Fitting a nanobody to a bacterial OB-fold protein

The chemical problem at this site was to cover a mixed surface, where nonpolar side chains and polar backbone lay close to acidic and basic residues. Burying nonpolar surface generally pays, while burying a charge or a hydrogen-bonding group without a partner carries a cost. The target was a bacterial nucleic acid binding OB-fold protein of the tRNA/helicase type, possibly a single domain of it, and the binder was a nanobody (VHH). All structures and binding outcomes here were computed, and none was measured.

Target sequence: MRKRFYSAVFIFLSFVSFLYAEDYITPEQAGNYVGEVKTVCGVVASAKYASHSRGQPTFLNLDRPYPNHIFTVVIWGKDRRKFSHPPESYYKGKRICVEGLIDSYRGVPQIVVRDPLQIAVKN

Starting nanobody: EVQLVESGGGLVQPGGSLRLSCAASGFTIIGLAFGWFRQAPGQEREFVAAISRRGDSTDYSDSAEGRFTISRDNAKNTVYLQMNSLKPEDTGVYFCARVFNLEGEYLVSVWGQGTQVTVSS

The two are predicted to dock like this:
């Protein structure tokens, strides 16, 4: 097991904290960054595969469930086969981080995920 | 298809060296952070090393510090782990991974297939 930061008090704190930090934002913050590439982390509060809708999207709503969702991960039907498991089942209830361009659809910020490399599950 | 494929593993005597390569296909490594993890039989995967998305920052486990060097070559779309002064306890399967570095916690989005490293006299 790695010990990255301690604690060698003053010197290591300034060095370690700066070098290894990577900024992320919450679903509530995402609306401030439409048009930018960001990492958004949150819990998948609701998920749905809309198999009968145009484009057969899968929606993962972070932190707030449908219909009060505040940020959505969208996986289009054409990209589903890149995932080892159905995303709506696999990610539901898990804390995830998603990296991509923040877009907005009908006032709700979203990231379209085209590949599993854009999503990581936080333990 | 997005893949990470490790190579360069093998059998080496204690004190020897190996260089592991991690070739990415289906995507560019530019702008992404990566790590190396290892797994001994019957144990969980443990962190070995990480490199930032720009390559200007690296992190190592206590056991790797001073002996191993992570690096990247964006032109070759490849991440490396140079392993020197190898010990029997370094034996295991080594995995390359695309990682998100969240304040020192490394979350994995893509795992490689793994390459075996065996250090034995």
């Amino acid at each position: 097991m790695r010990k990255r930061f301690y604690s060698a008090v003053f010197i290591f704190l300034s060095f370690v904290s700066f070098l290894y930090a990577e900024d992320y934002i919450t679903p509530e913050q995402a609306g401030n960054y439409v048009g930018e590439v960001k990492t958004v982390c949150g819990v998948v509060a609701s998920a749905k595969y809309a198999s009968h809708s145009r484009g057969q999207p899968t929606f993962l709503n972070l932190d707030r469930p449908y219909p009060n969702h505040i940020f959505t991960v969208v996986i289009w039907g054409k990209d589903r086969r890149k995932f080892s498991h159905p995303p709506e089942s696999y990610y539901k209830g898990k804390r995830i981080c998603v990296e991509g361009l923040i877009d907005s659809y009908r006032g709700v910020p979203q990231i379209v995920v085209r590949d599993p490399l854009q999503i990581a599950v936080k333990n | 298809e997005v893949q990470l494929v490790e190579s360069g593993g093998g059998l080496v005597q204690p004190g020897g060296s190996l260089r592991l390569s991690c070739a990415a296909s289906g995507f560019t490594i530019i702008g992404l952070a990566f790590g190396w993890f290892r797994q001994a039989p019957g144990q969980e995967r443990e962190f070995v090393a990480a490199i930032s998305r720009r390559g200007d920052s690296t992190d190592y486990s206590d056991s790797a510090e001073g002996r191993f060097t992570i690096s990247r070559d964006n032109a070759k779309n490849t991440v490396y782990l140079q392993m020197n002064s190898l010990k029997p306890e370094d034996t295991g399967v080594y995995f390359c991974a695309r990682v998100f570095n969240l304040e020192g916690e490394y979350l994995v989005s893509v795992w490689g297939q793994g390459t075996q490293v065996t250090v034995s006299s």

Numbering ran sequentially along each chain, without an antibody scheme. In the starting model, CDR3 supplied most of the interface. Its Phe100 lay against target Thr39, Glu99, Gln118, Ile119 and Ala120, and its Leu102 against target Tyr24, Cys41 and Cys97. Binder Arg98 and Glu105 formed salt bridges with target Glu99 and Lys122, respectively, while binder Val2, Phe27, Ser109 and Val110 gathered around target Leu117. Each mutant was built from, and compared with, the current lead, initially this design.

1. R54S/L102F/S109A was predicted to bind more tightly and became the current lead. In CDR3, Phe102 kept leucine's contacts and also reached target Arg95 and Lys122. Ala109 still rested on target Leu117, but lacked serine's hydrogen bond to that backbone and its contact with target Ala120. CDR2 position 54 made no consistent contact either way. The broader packing at 102 may have helped, but the swaps were not separated.

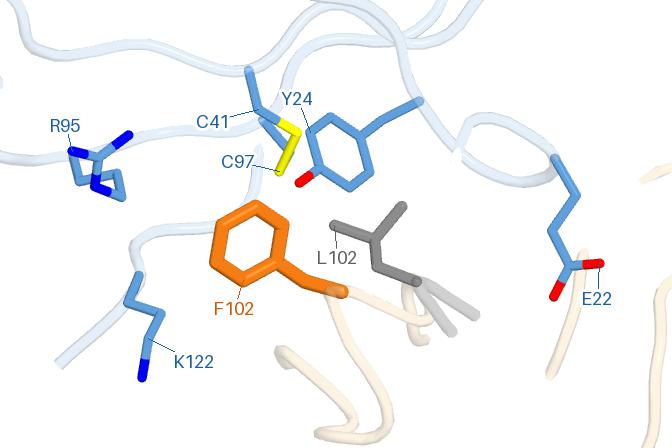
L102F is shown with the old side chain in gray, the new one in orange and target residues, including Tyr24, Arg95, Cys97 and Lys122, in blue. Each close-up shows one of several predicted models, with close polar atoms joined by dashes; a bond that most other predictions lack is treated as absent in the text.

2. I30R/G104E was predicted to boost binding, and both swaps were carried forward. CDR1 position 30 had no steady contact before or after, and Glu104 in CDR3 only grazed target Tyr20 and Glu22. Elsewhere, binder Arg53 gained a hydrogen bond to target Thr39, while binder Glu103 lost its hydrogen bond and packing with target Tyr24. These contacts did not clearly explain the gain.

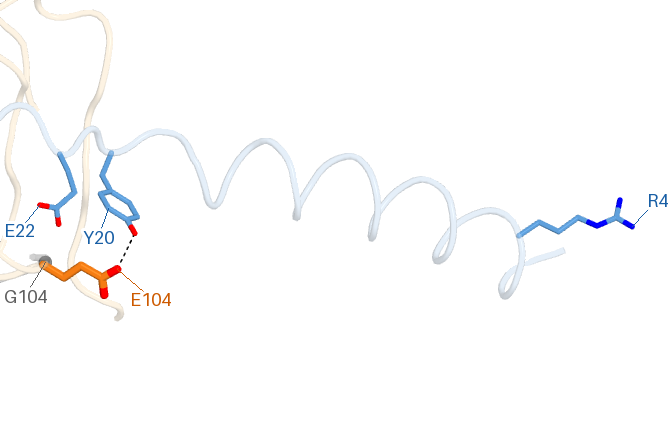
G104E is shown with target Arg4, Tyr20 and Glu22.

3. S57G was predicted to be neutral and was not kept. In CDR2, serine's hydrogen bond to the backbone of target Leu19 gave way to a faint contact. The pose shifted, with binder Asp59 meeting target Arg4 and binder Tyr106 engaging target Arg2 and Arg4, which may have offset the loss.

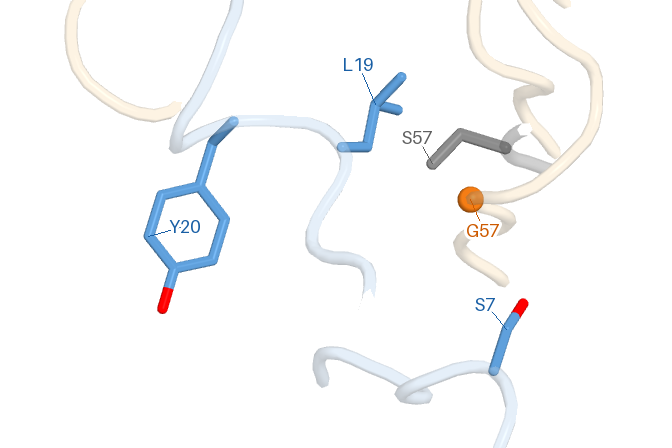
S57G is shown with target Ser7, Leu19 and Tyr20.

4. F102M/E103L/A109Q was predicted to bind much more weakly and was dropped. Within CDR3, Met102 lost the contacts with target Arg95 and Lys122, Leu103 settled against target Glu22 and Tyr24, and Gln109 hydrogen-bonded to the backbone of target Leu117 and Ile119. Binder Val110 lost contact with target Leu117. Crowding at 109 or removal of an acid near Lys122 could have outweighed the new bonds, though no swap was isolated.

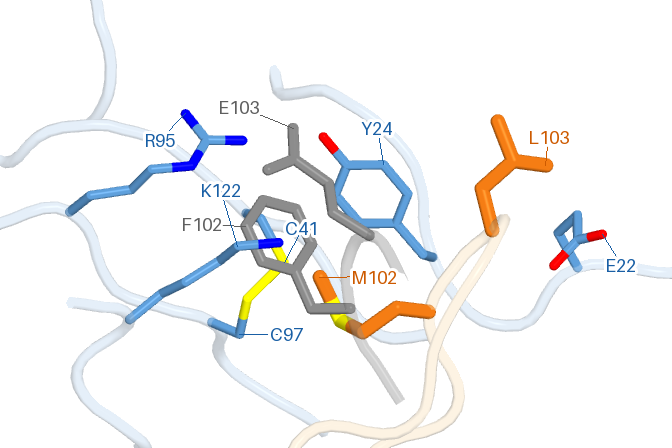
F102M and E103L appear with target Glu22, Tyr24, Arg95, Cys97 and Lys122.

5. R98D/L107W was predicted to be strongly deleterious and was discarded. In CDR3, Arg98 had paired with target Glu99 and bonded to the backbone of target Leu117, while Leu107 had leaned on target Lys122. The mutant could not be placed reliably. An aspartate facing a glutamate was a plausible cause, although the bulky tryptophan may have contributed.

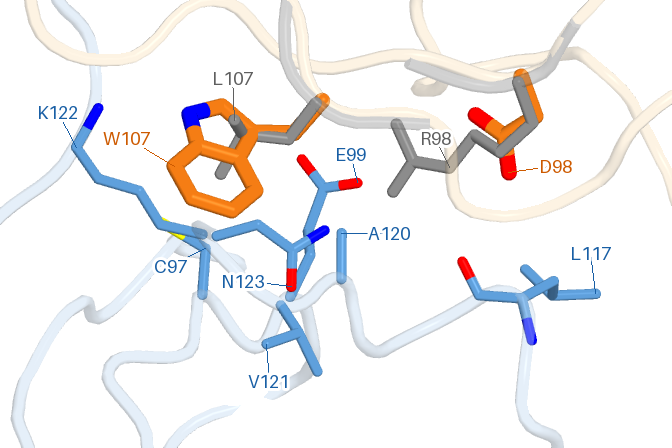
R98D/L107W is laid onto the earlier pose, with target Glu99, Leu117 and Lys122.

6. N101S/E104G left predicted binding essentially unchanged, so the current lead stood. In CDR3, position 101 traded a hydrogen bond to the backbone of target Ala21 for packing against target Glu22, and position 104 lost its glancing contacts. Binder Leu107 also reached target Cys97. Restoring glycine at no apparent cost suggested that Glu104 was not essential, at least alongside Ser101.

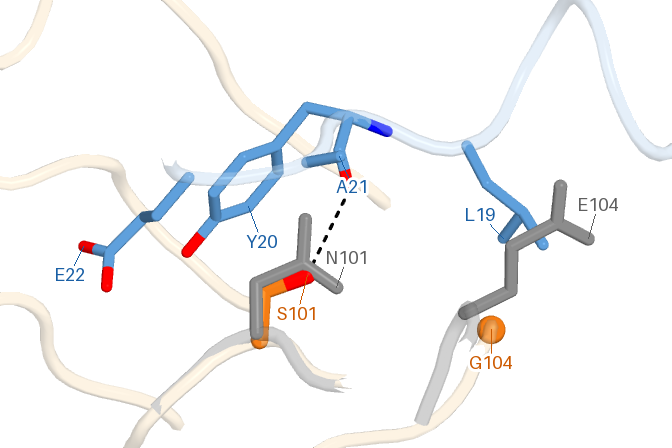
N101S/E104G appears with target Leu19, Tyr20, Ala21 and Glu22.

7. For F102W the predicted effect was neutral, and the swap was not retained. Tryptophan kept phenylalanine's partners, added target Gly42 and Ile96, and made a backbone hydrogen bond to target Lys122. Binder Leu107 gained packing too. There appeared to be room for a larger ring, but covering more surface brought no advantage.

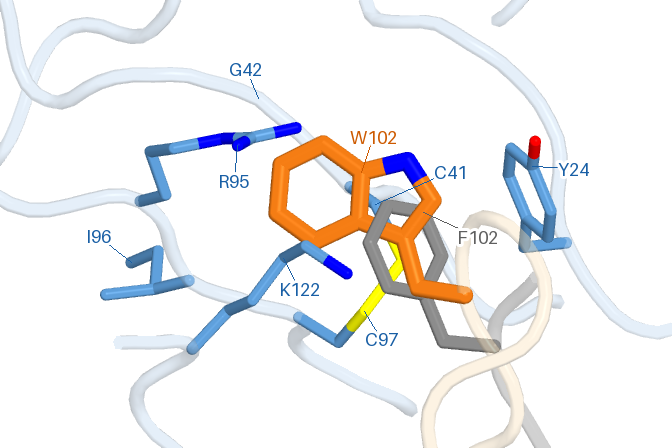
F102W is shown with target Tyr24, Gly42, Ile96, Cys97 and Lys122.

8. A109M was predicted to diminish binding sharply, so alanine stayed. Its methyl group had sat against target Leu117, and with methionine no dependable binding arrangement emerged. Because this was a lone swap between nonpolar residues, lack of space at this CDR3 position was the likeliest explanation.

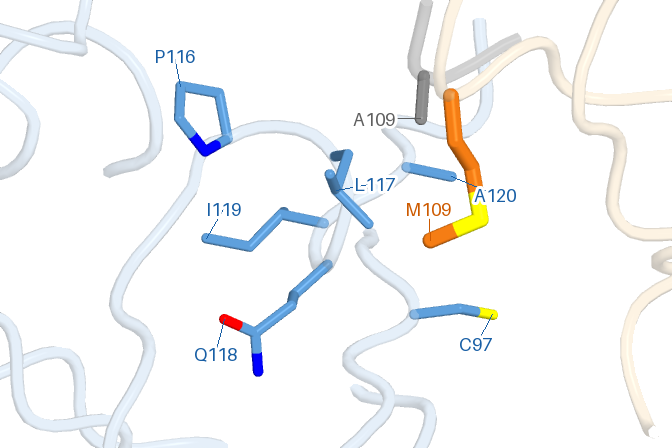
A109M appears with target Cys97 and Pro116 through Ala120.

9. S57V was predicted to bind about as tightly as the current lead and did not replace it. Valine gave up the hydrogen bond to the backbone of target Leu19 and packed against target Tyr20, whose backbone gained a bond from binder Asn101. Together with S57G, this suggested that the serine hydroxyl was dispensable.

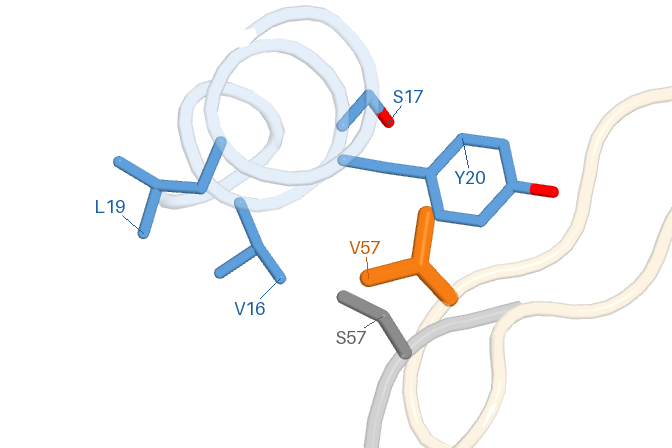
S57V is shown with target Val16, Ser17, Leu19 and Tyr20.

10. L32M/F100V/A109V was predicted to bind far more weakly and was set aside. Leu32 in CDR1 had only brushed target Glu99 and Leu117, but Phe100 had spread across the target's strands and Ala109 had met target Leu117. No trustworthy pose was obtained. Valine may have been too small at 100, too wide at 109, or both.

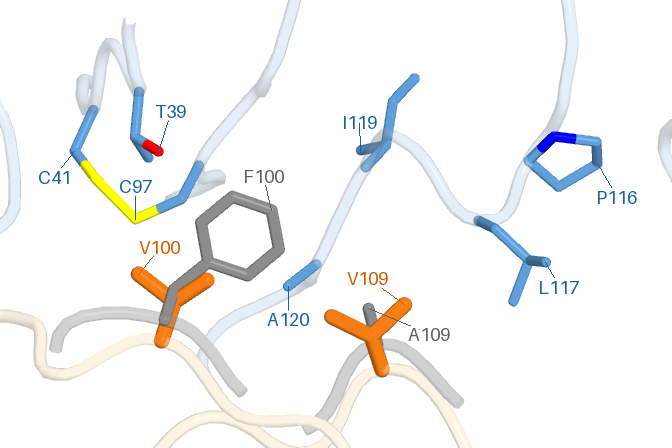
F100V and A109V appear with target Thr39, Cys97, Leu117, Ile119 and Ala120.

11. With L32A/F100R, predicted binding fell steeply, and neither swap was kept. Again the complex could not be modelled with confidence. Given the marginal contacts of binder Leu32, the more likely cause was replacing the well-packed Phe100 ring with a flexible, charged side chain that is costly to bury, but that swap was not tested alone.

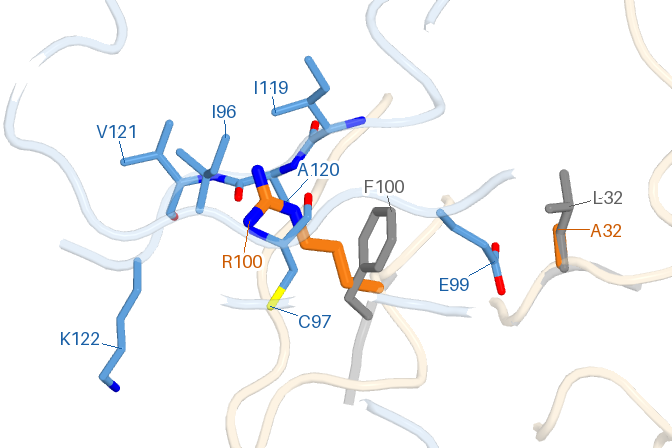
L32A/F100R is overlaid on the earlier pose, with target Cys97, Glu99, Ile119 and Ala120.

12. A109R was predicted to be highly deleterious and was dropped. Alanine's contact with target Leu117 had no reliable counterpart, since the mutant's placement was uncertain. Methionine and arginine differ in charge but are both long, so their shared outcome pointed to a size limit at 109.

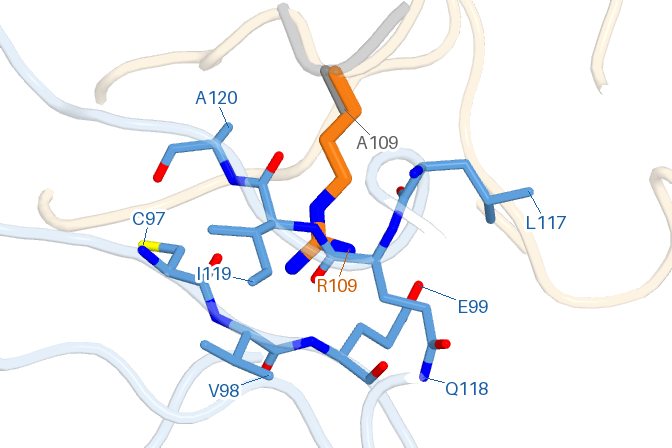
A109R is laid onto the earlier pose, with target Glu99 and Leu117 through Ala120.

13. E105Q was predicted to be neutral, and glutamate stayed. The salt bridge from this CDR3 residue to target Lys122 became a hydrogen bond, while binder Arg53 gained a salt bridge to target Glu22. An uncharged polar partner seemed adequate for the lysine, though the new ion pair may have compensated.

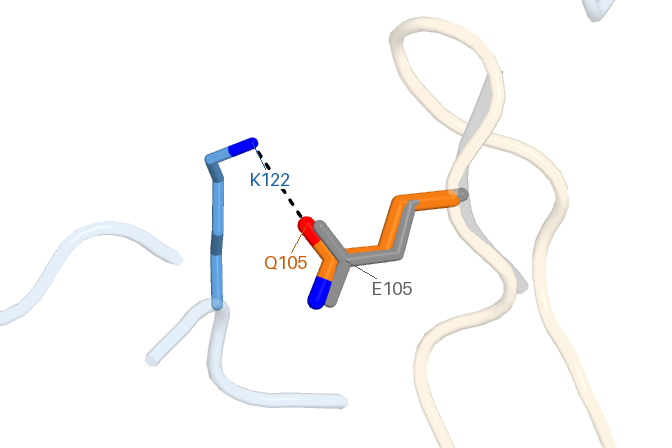
E105Q is shown with target Lys122.

14. F27W/R98Y was predicted to diminish binding greatly and was discarded. Phe27 in CDR1 had rested against target Leu117, and Arg98 had linked that residue's backbone with target Glu99. The mutant had no reliable pose. Tyrosine could not supply arginine's charge, which fitted the result for R98D/L107W, but in both mutants an added tryptophan clouded the attribution.

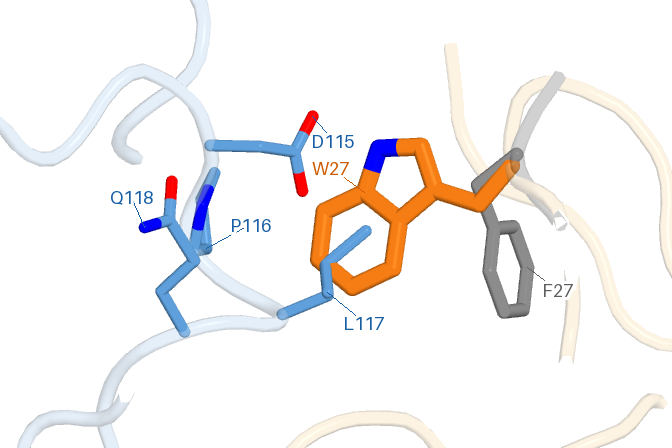
F27W is overlaid on the earlier pose, with target Asp115 through Gln118.

15. F102I was predicted to bind much more tightly and became the current lead. Isoleucine retained target Tyr24, Cys97 and Lys122 while releasing target Cys41 and Arg95. Next door, binder Asn101 gained hydrogen bonds with the backbone of target Tyr20 and Glu22. Binder Arg53 exchanged its bond to target Thr39 for a salt bridge with target Glu22, and binder Phe100 lost contact with target Cys97. The compact, beta-branched side chain may have favored a loop shape that paired better with the target backbone.

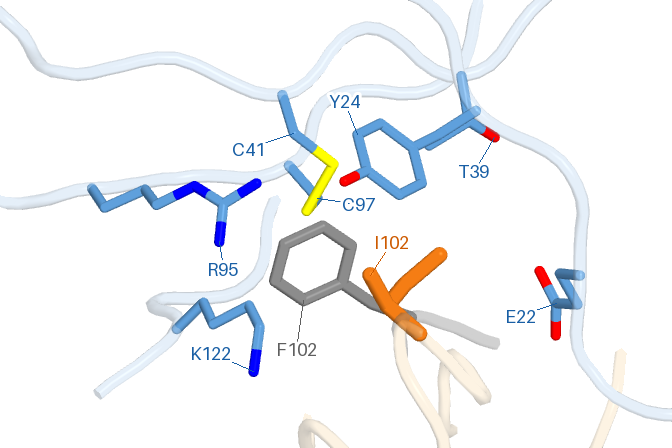
F102I appears with target Glu22, Tyr24, Cys41, Arg95, Cys97 and Lys122.

16. Y106A brought a large predicted loss of binding and was not kept. Neither side chain at this CDR3 position contacted the target consistently, so direct contacts did not explain it. The pose shifted, however, and despite some new contacts, binder Arg53 and Asn101 lost their links to target Glu22 and Tyr20, respectively. Tyrosine may have supported the shape of the loop.

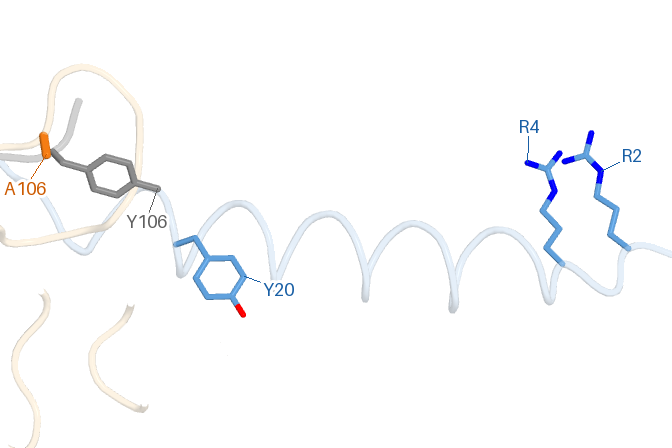
Y106A is shown with target Arg2, Arg4 and Tyr20.

17. A33I was predicted to be beneficial and joined the current lead. In CDR1, alanine had scarcely reached target Glu22, whereas isoleucine packed against it. Binder Arg53 also packed there as binder Asn101 gave up some of its contact with that residue. In CDR2, Asp56 and Ser57 gained hydrogen bonds to target Ser17 and Phe18, respectively. Filling a gap may have helped seat this target loop.

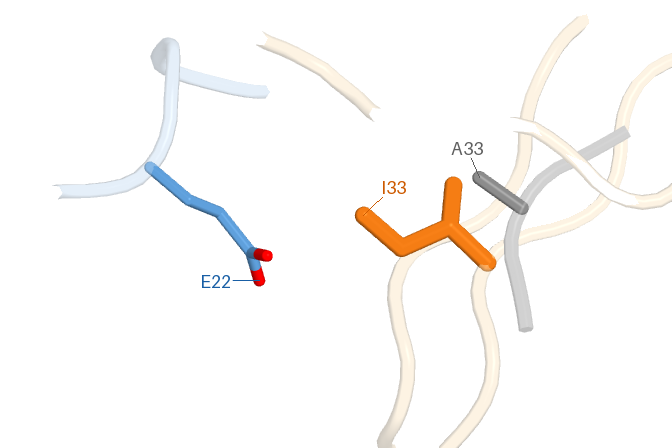
A33I appears with target Glu22.

18. A50Y/D59L/N101D was predicted to bind far more weakly and was dropped. In CDR2, Tyr50 found no steady partner and Leu59 met target Lys3, where both old residues had touched target Leu19, alanine only lightly. Asp101 in CDR3 gained a salt bridge to target Lys3 but lost the bond to the backbone of target Tyr20. The bonds to target Ser17 and Phe18 also disappeared. Loosening this loop probably cost more than the ion pair returned, though no single swap could be blamed.

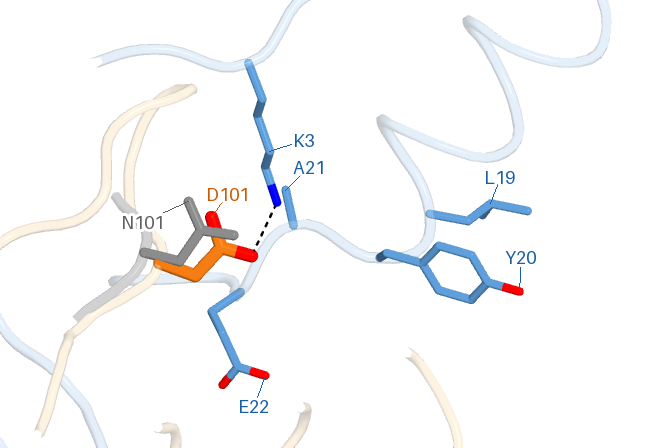
N101D is shown with target Lys3 and Leu19 through Glu22.

The best design overall was mutant 17, which carried I30R/A33I/R54S/L102I/G104E/S109A relative to the start. It was predicted to bind much more tightly than the starting nanobody, with a confidently modelled interface.

Final nanobody: EVQLVESGGGLVQPGGSLRLSCAASGFTIRGLIFGWFRQAPGQEREFVAAISRSGDSTDYSDSAEGRFTISRDNAKNTVYLQMNSLKPEDTGVYFCARVFNIEEEYLVAVWGQGTQVTVSS

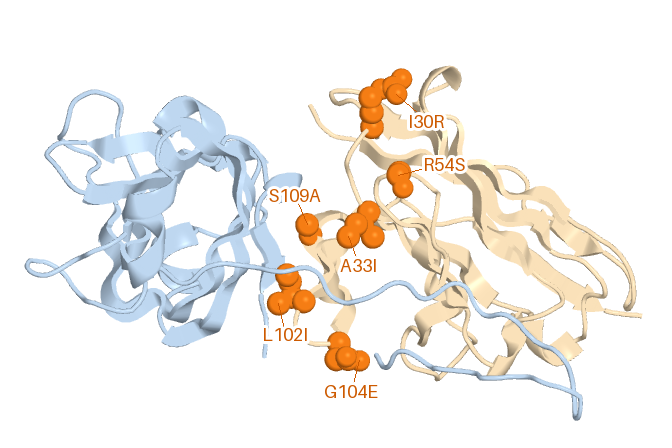
The whole final complex is shown with the target in pale blue, the binder in pale orange and side chains that differ from the start as orange spheres.

The predictions favored a binder whose CDR3 combined fitted nonpolar packing with polar partners. They supported keeping Phe100 across the target's strands and Arg98 against target Glu99, although both were only changed alongside other swaps. At binder position 102, facing target Tyr24, Cys97 and Lys122, they preferred isoleucine to either aromatic residue tried. Beside target Leu117 they favored a small residue at 109, with binder Val2, Phe27 and Val110 completing the packing. Isoleucine was preferred to alanine at 33, against target Glu22, with CDR2 and binder Asn101 holding the adjoining target loop. Binder positions 57 and 105 tolerated the swaps tried. The predictions argued against long side chains at 109, against giving up the ring at 100 or the positive charge at 98, and against trimming Tyr106 to alanine, even though it had no steady contact with the target.